The binder covers a patch of a bacterial 4Fe-4S ferredoxin where loops bearing tryptophan, tyrosine and proline meet a helix lined with valines and basic residues.

Target sequence: MAEKLWEGIPRSEIPWYPTINLDLCNGCQSCIDTCPGDVYDWDEALGHPIVARPENCVVYCMGCAKGCPEEAITFPNKDEIVALVKQLRVKYAVS

Starting binder, a 65-residue miniprotein: MPEMKRRMYAENLRESKKYVDKNPKIKDLVDRAERAAENGDADEAMDLIVMARNKVDLLKDLGEL

Folding the sequences together gives this model.
Amino acid sequence: MAEKLWEGIPRSEIPWYPTINLDLCNGCQSCIDTCPGDVYDWDEALGHPIVARPENCVVYCMGCAKGCPEEAITFPNKDEIVALVKQLRVKYAVS
Amino acid sequence: MPEMKRRMYAENLRESKKYVDKNPKIKDLVDRAERAAENGDADEAMDLIVMARNKVDLLKDLGEL
């Protein structure tokens, strides 16, 4: 199977995806409605989202966090992701 | 599209278009977003312009724009 690539880099090497604090989540589904990458499923029994497909998350996108009324969604530090992308571009000889 | 989404689309489009001549991948995303909007595919247009804006922001943070 061909690896899923983000600009010549295996997507699996870029840990950019949301983490949901379920203690804060109010179950409004705003994150599912706004996500461009189909990252989420919905847990009907417990009434909260599931990060089902974290590698579908668009790199550097934070739209679901910006739209969360309870501020329940966090992403990795952008400076750390920038540093990692610089390293990966060298590793895979891409720019 | 709702007023908030329309404002978000317009801002992301404006910020991304500044760099269409600087990066062919940004240009491709912006062009596709505008075609989707012309075709009435508002959700697709928003998805594409958000991707363009995210790439602009990342490239700026990489020091490449």
């Amino acid at each position: 199977m061909a690896e899923k690539l983000w600009e010549g880099i295996p997507r699996s090497e870029i840990p950019w995806y949301p983490t949901i604090n379920l203690d804060l989540c109010n179950g409004c589904q705003s994150c599912i409605d706004t996500c461009p990458g189909d990252v989420y499923d919905w847990d009907e029994a417990l009434g909260h989202p599931i990060v089902a497909r974290p590698e579908n998350c668009v790199v550097y996108c934070m739209g679901c966090a910006k739209g969360c009324p309870e501020e329940a969604i966090t992403f990795p530090n952008k400076d750390e992701i920038v540093a990692l992308v610089k390293q990966l571009r060298v590793k895979y000889a891409v720019s | 599209m709702p007023e908030m989404k329309r404002r978000m689309y317009a801002e992301n489009l404006r910020e991304s278009k500044k760099y269409v001549d600087k990066n062919p991948k940004i240009k491709d995303l912006v062009d596709r977003a505008e075609r989707a909007a012309e075709n009435g595919d508002a959700d697709e247009a928003m998805d594409l312009i958000v991707m363009a804006r995210n790439k602009v922001d990342l490239l700026k943070d990489l020091g490449e724009l």

All structures and binding outcomes here are computed predictions, not measurements. The starting binder meets the target through its third helix and serves as the first lead. Substitutions always refer to the binder, and each variant is built from and compared with the current lead.

## Position 61

What does D to E at position 61 do? Predicted affinity falls sharply. In the third helix, D61 hydrogen-bonds to target Y60 and rests against it, whereas the variant cannot be placed reliably. Glutamate keeps the charge but adds a carbon, suggesting that reach matters here.

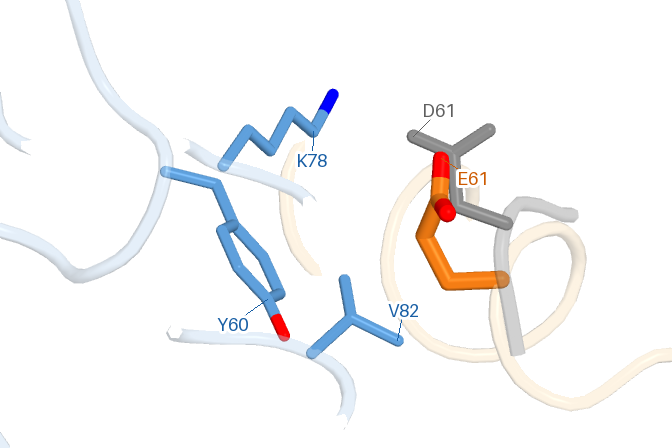
D to E at position 61, with the old side chain gray, the new one orange, and target Y60, K78 and V82 blue. In every panel, a dashed line is a polar contact in that particular model; a bond that most other predictions lack is treated as absent in the text.

## Positions 57 and 58

How about D to G at position 57 with L to V at position 58? Predicted binding is far weaker, with no dependable pose. Both original residues touch target Y60, and L58 also meets target W6. Smaller side chains may lose that packing, and glycine may loosen the helix.

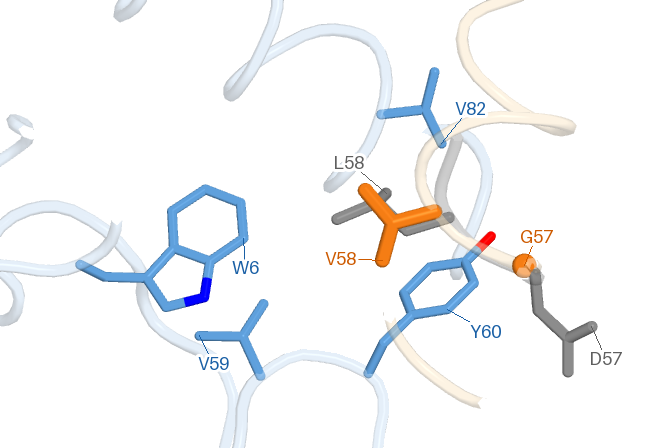
D to G at position 57 and L to V at position 58, overlaid on the lead's pose beside target W6 and Y60.

## Positions 58 and 64

What follows L to M at position 58 and E to Q at position 64? The modelled interaction gets much weaker, and its geometry becomes uncertain. Neutral glutamine cannot keep the salt bridge from E64, in the binder's tail, to target R89, though methionine may share the blame.

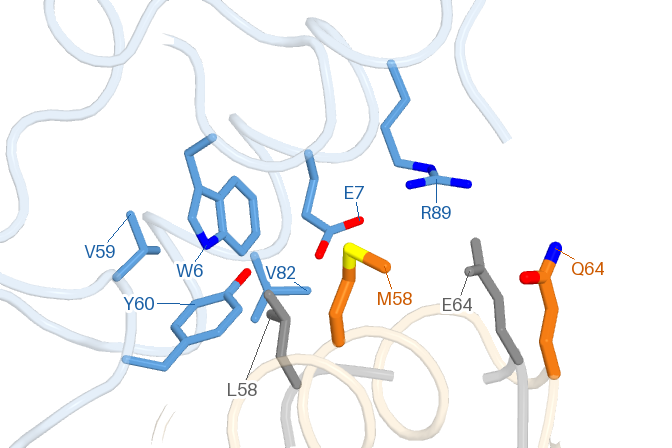
L to M at position 58 and E to Q at position 64, with target W6, Y60 and R89.

## Positions 48 and 50

What about L to I at position 48 plus V to Q at position 50? Predicted binding is about the same, so the lead stays. Position 48 makes no lasting target contact either way. Q50 leans on target C61, which valine only grazed, without evident benefit.

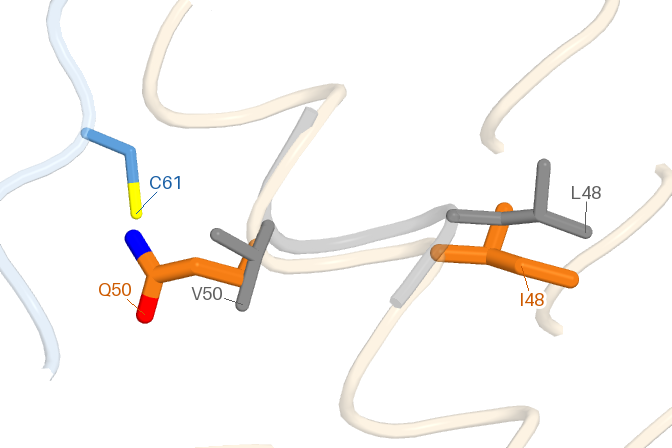
L to I at position 48 and V to Q at position 50, with target C61.

## Positions 54 and 58

How do N to M at position 54 and L to A at position 58 fare? The variant is predicted to bind worse and has no trustworthy pose. N54 normally sits against target Y60 and C61. Methionine may fit poorly there, or alanine may be too short to replace leucine against the target's aromatic rings.

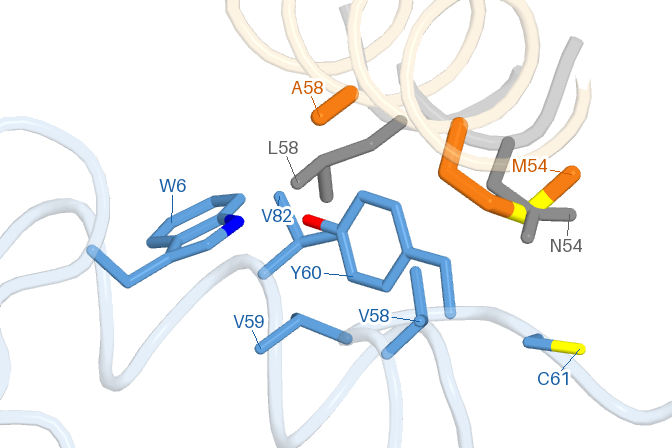
N to M at position 54 and L to A at position 58, with target W6, Y60 and C61.

## Positions 28 and 55

What comes of D to K at position 28 with K to L at position 55? Predicted affinity rises greatly, and this becomes the current lead. Position 55 trades a salt bridge with target E7 for packing against target W6 and E7. Binder N23 gains a hydrogen bond to that glutamate, while M51 and L58 reach target P36 and V59, respectively. Position 28, in the second helix, has no steady contact, so leucine covering the tryptophan is a plausible cause, though it is not tested alone.

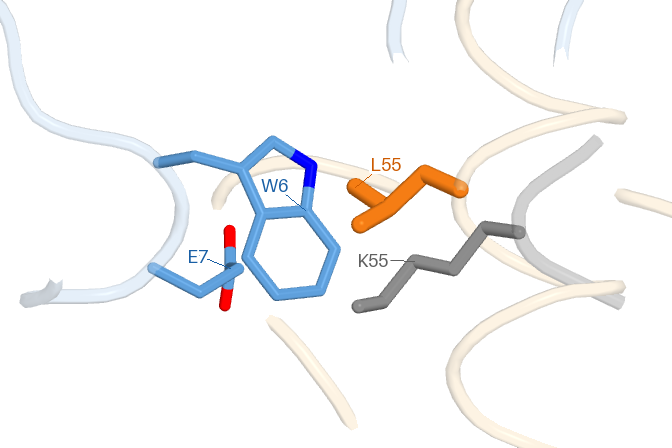
K to L at position 55, with target W6 and E7.

## Position 57

What happens with D to R at position 57? Predicted binding is weaker. Arginine still lies against target Y60 but brings positive charge near target K66, probably causing repulsion. The binder's contacts from N23 to target E7, M51 to P36 and L55 to W6 also disappear.

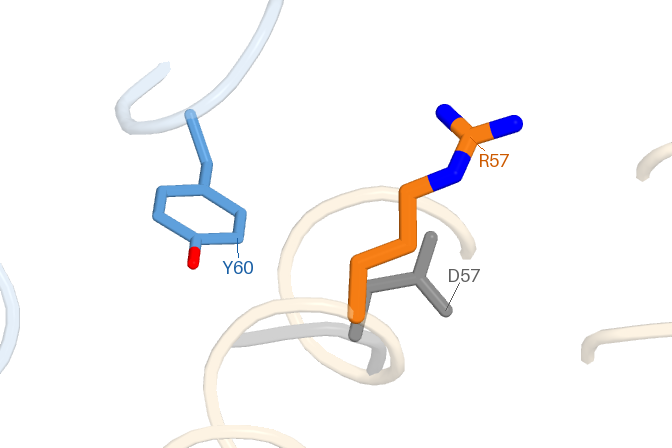
D to R at position 57, with target Y60.

## Positions 23 and 58

And N to R at position 23 with L to F at position 58? Predicted affinity holds level, and neither is kept. F58 extends to target I81, V82 and V85. From a binder loop, R23 forms a salt bridge with target E7 but approaches target R89, so gains and costs may cancel.

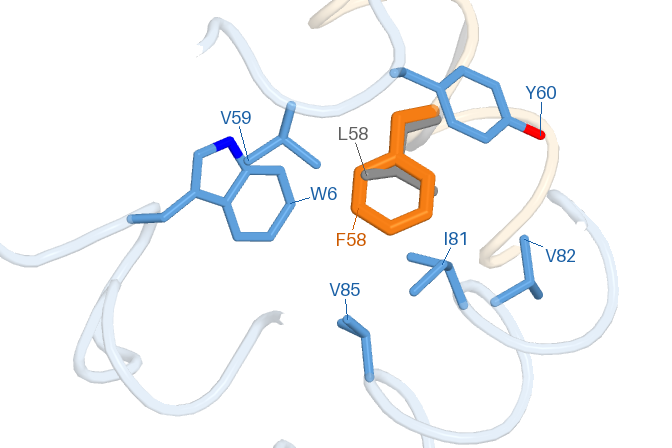
L to F at position 58, with target W6, Y60, I81, V82 and V85.

## Positions 23 and 61

What if N to Y at position 23 accompanies D to E at position 61? The variant is predicted to bind far worse, without a reliable placement. Both substitutions replace residues that hydrogen-bond to the target, at E7 and Y60 respectively. E61 was damaging alone and may suffice to explain this.

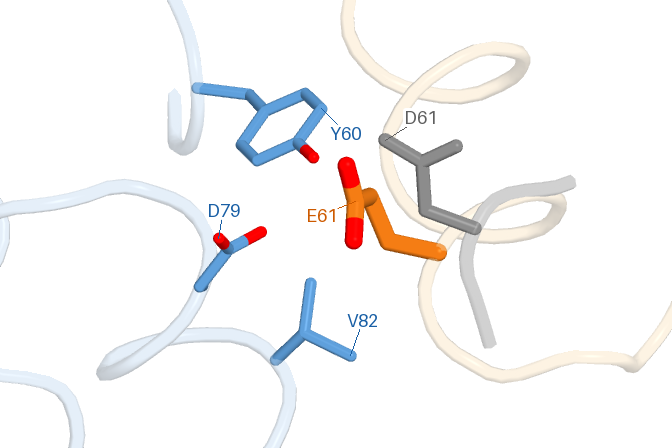
D to E at position 61, overlaid on the lead's pose beside target Y60, D79 and V82.

## Positions 59 and 64

Where do L to M at position 59 and E to M at position 64 lead? Predicted affinity falls. Position 59 loses its faint contact with target W6 and R89. M64 still touches that arginine but cannot pair with its charge, a likely cost.

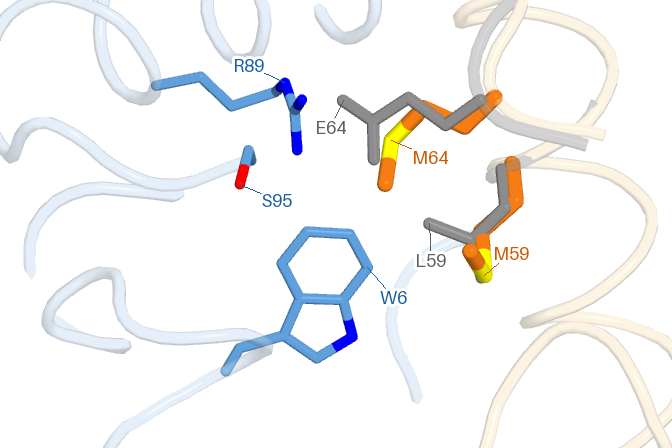
L to M at position 59 and E to M at position 64, with target W6, R89 and S95.

## Positions 28 and 38

How about K to D at position 28 and E to D at position 38? The modelled interaction gets stronger, and both enter the current lead, restoring the original D28. Neither second-helix position steadily touches the target, so contacts do not explain the gain.

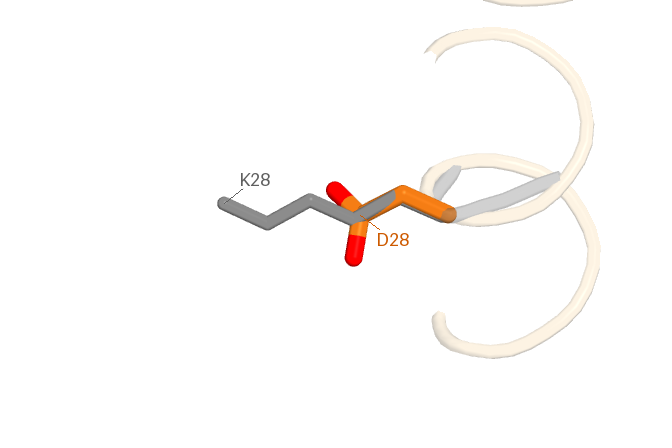
K to D at position 28, with no target residue near enough to draw.

## Positions 54 and 64

What do N to G at position 54 and E to L at position 64 bring? Predicted binding is much weaker. Glycine gives up packing on target Y60 and C61, merely brushing V59 and Y60, while leucine touches target R89 without a salt bridge. Either loss could matter.

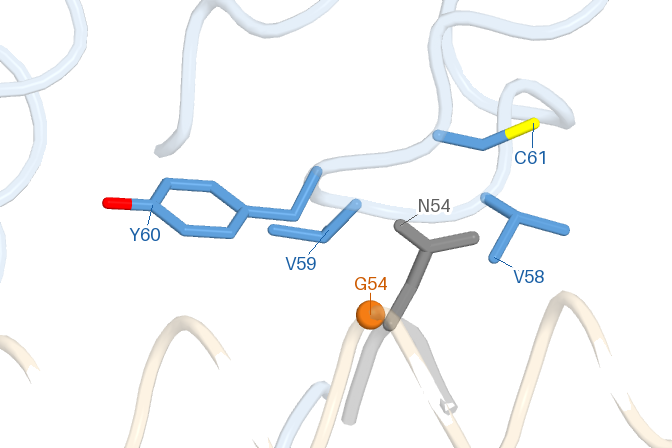
N to G at position 54, with target V58, V59, Y60 and C61.

## Positions 51 and 54

What about M to E at position 51 with N to G at position 54? Predicted affinity drops steeply. E51 loses target P36 and puts a charge against nonpolar target V58. Glycine again strips away the side chain beside target Y60 and C61, making it a suspect in both variants.

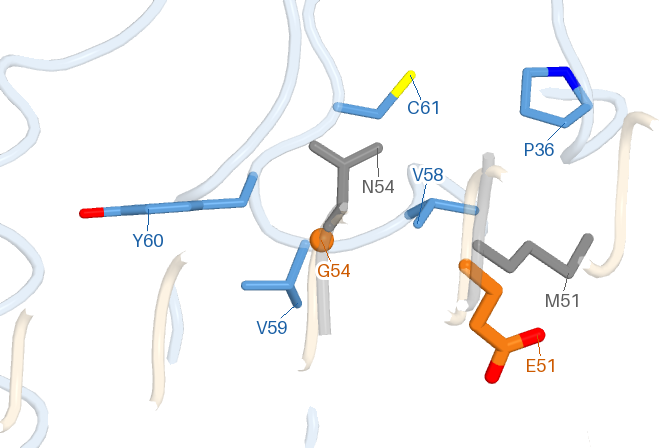
M to E at position 51 and N to G at position 54, with target P36, V58, Y60 and C61.

## Positions 58 and 59

How do L to M at position 58 and L to F at position 59 compare? The modelled interaction gets far weaker. M58 reaches target V82 and V85, and F59 meets target E7, but binder L62 loses target W6 and V82. The new contacts may come at the expense of the existing fit.

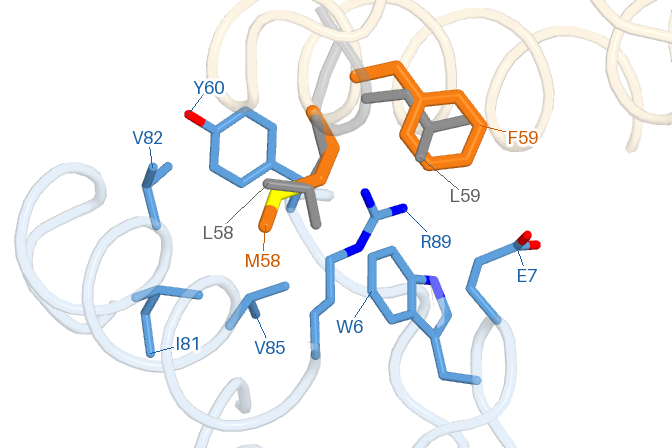
L to M at position 58 and L to F at position 59, with target W6, E7, Y60, V82 and V85.

## Positions 50 and 55

What follows V to L at position 50 and L to V at position 55? This variant is predicted to bind much worse, and its pose is uncertain. Valine, shorter and less suited to helices, may not reach target W6 and E7. Leucine at 50 might also crowd target P36 and C61.

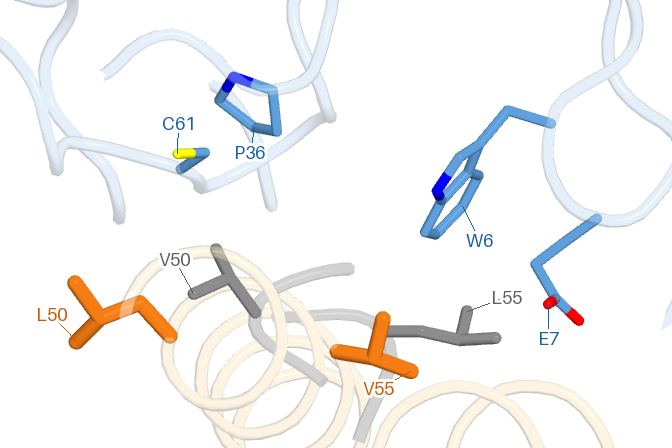
V to L at position 50 and L to V at position 55, with target W6, E7, P36 and C61.

## Position 62

What does L to M at position 62 do? Predicted affinity falls a long way. Near the end of the third helix, leucine nestles against target W6, V82, V85 and K86. Methionine retains only V85 and K86, suggesting that branched shape matters as well as hydrophobicity.

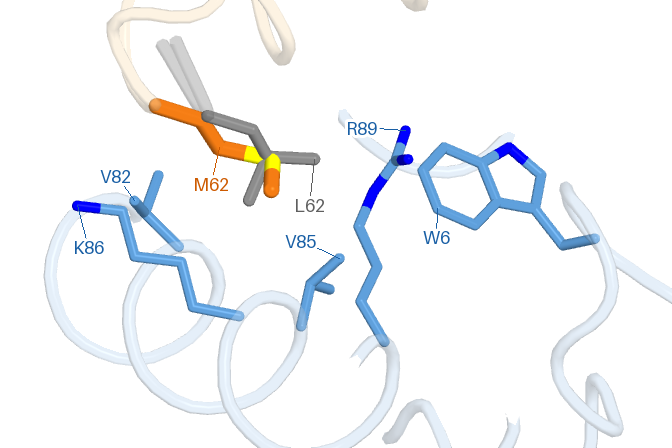
L to M at position 62, with target W6, V82, V85 and K86.

## Position 47

How does D to L at position 47 fare? Predicted binding is stronger, making this the current lead. Both side chains lie against target P36, but leucine probably suits the nonpolar ring better. Elsewhere, binder K5 hydrogen-bonds to the backbone of target D33, and binder K25 forms a salt bridge with target E7. The binder's contacts from N23 to target E7, M51 to P36 and L55 to W6 are lost, hinting at a shifted fit.

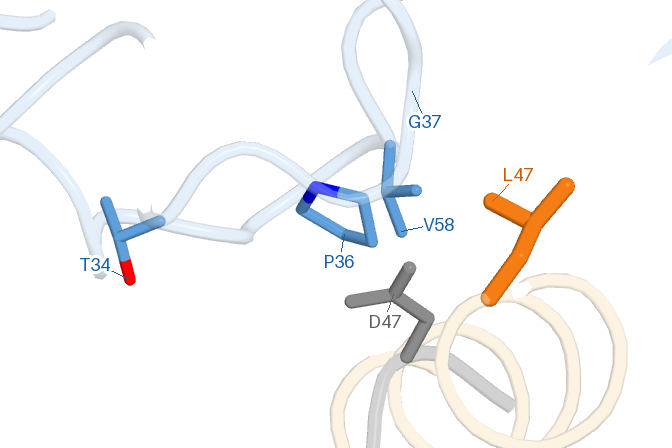
D to L at position 47, with target T34, P36, G37 and V58.

## Positions 1 and 58

What happens with M to S at position 1 and L to I at position 58? The modelled interaction is essentially unchanged, and the lead stands. Position 1 has no steady target contact. Isoleucine preserves the packing on target W6 and Y60, while binder L62 picks up target V85.

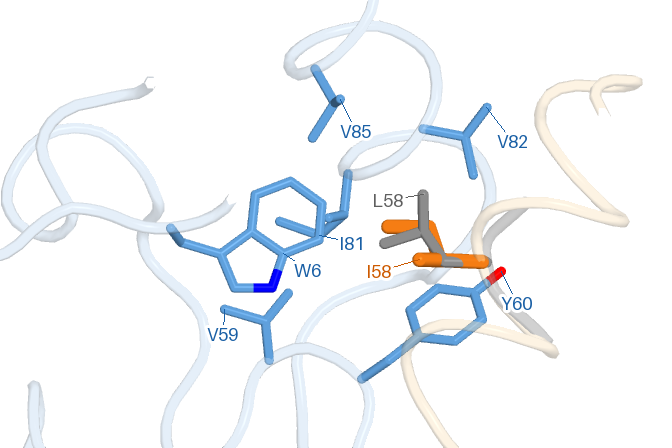
L to I at position 58, with target W6, Y60 and V85.

## Position 57

What comes of D to F at position 57? Predicted affinity stays about the same, so aspartate remains. Phenylalanine also rests on target Y60, suggesting that negative charge is dispensable here.

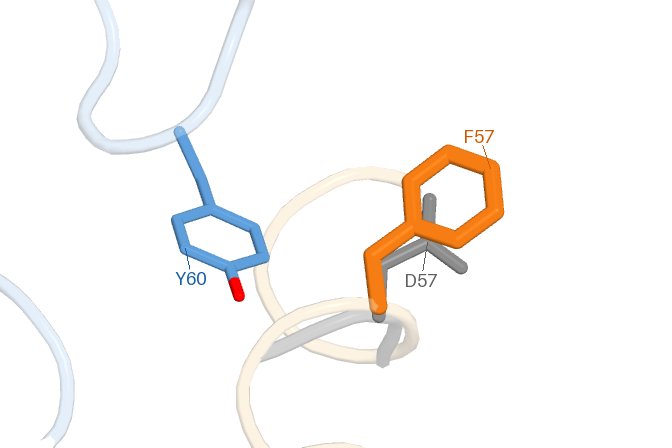
D to F at position 57, with target Y60.

## What the target wants

The best design carries E to D at position 38, D to L at position 47 and K to L at position 55, and is predicted to bind far better than the start.

Its sequence: MPEMKRRMYAENLRESKKYVDKNPKIKDLVDRAERAADNGDADEAMLLIVMARNLVDLLKDLGEL

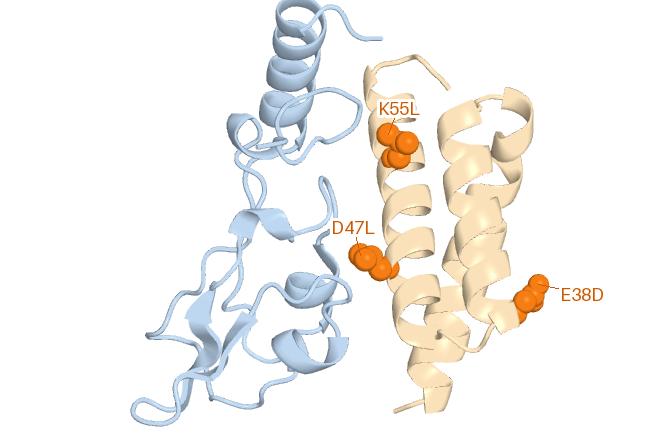
The final complex, with the target pale blue, the binder pale orange and side chains that differ from the start as orange spheres.

The predictions favor a helix presenting leucine at 47 to target P36, at 55 to the W6 and E7 region, at 58 to W6 and Y60, and at 62 to V82 and K86. They also favor short, hydrogen-bonding D61 against target Y60. Paired substitutions suggest keeping M51 by target V58, N54 by target Y60 and C61, and acidic E64 opposite target R89.

Position 57 accepts phenylalanine, and 58 appears to accept isoleucine or phenylalanine, although extra contacts alone do not ensure stronger predicted binding. The predictions disfavor arginine at 57, glutamate at 61 and methionine at 62. Less certainly, because they appear only in pairs, glycine at 54, valine at 55, small residues or methionine at 58 and neutral residues at 64 are also best avoided.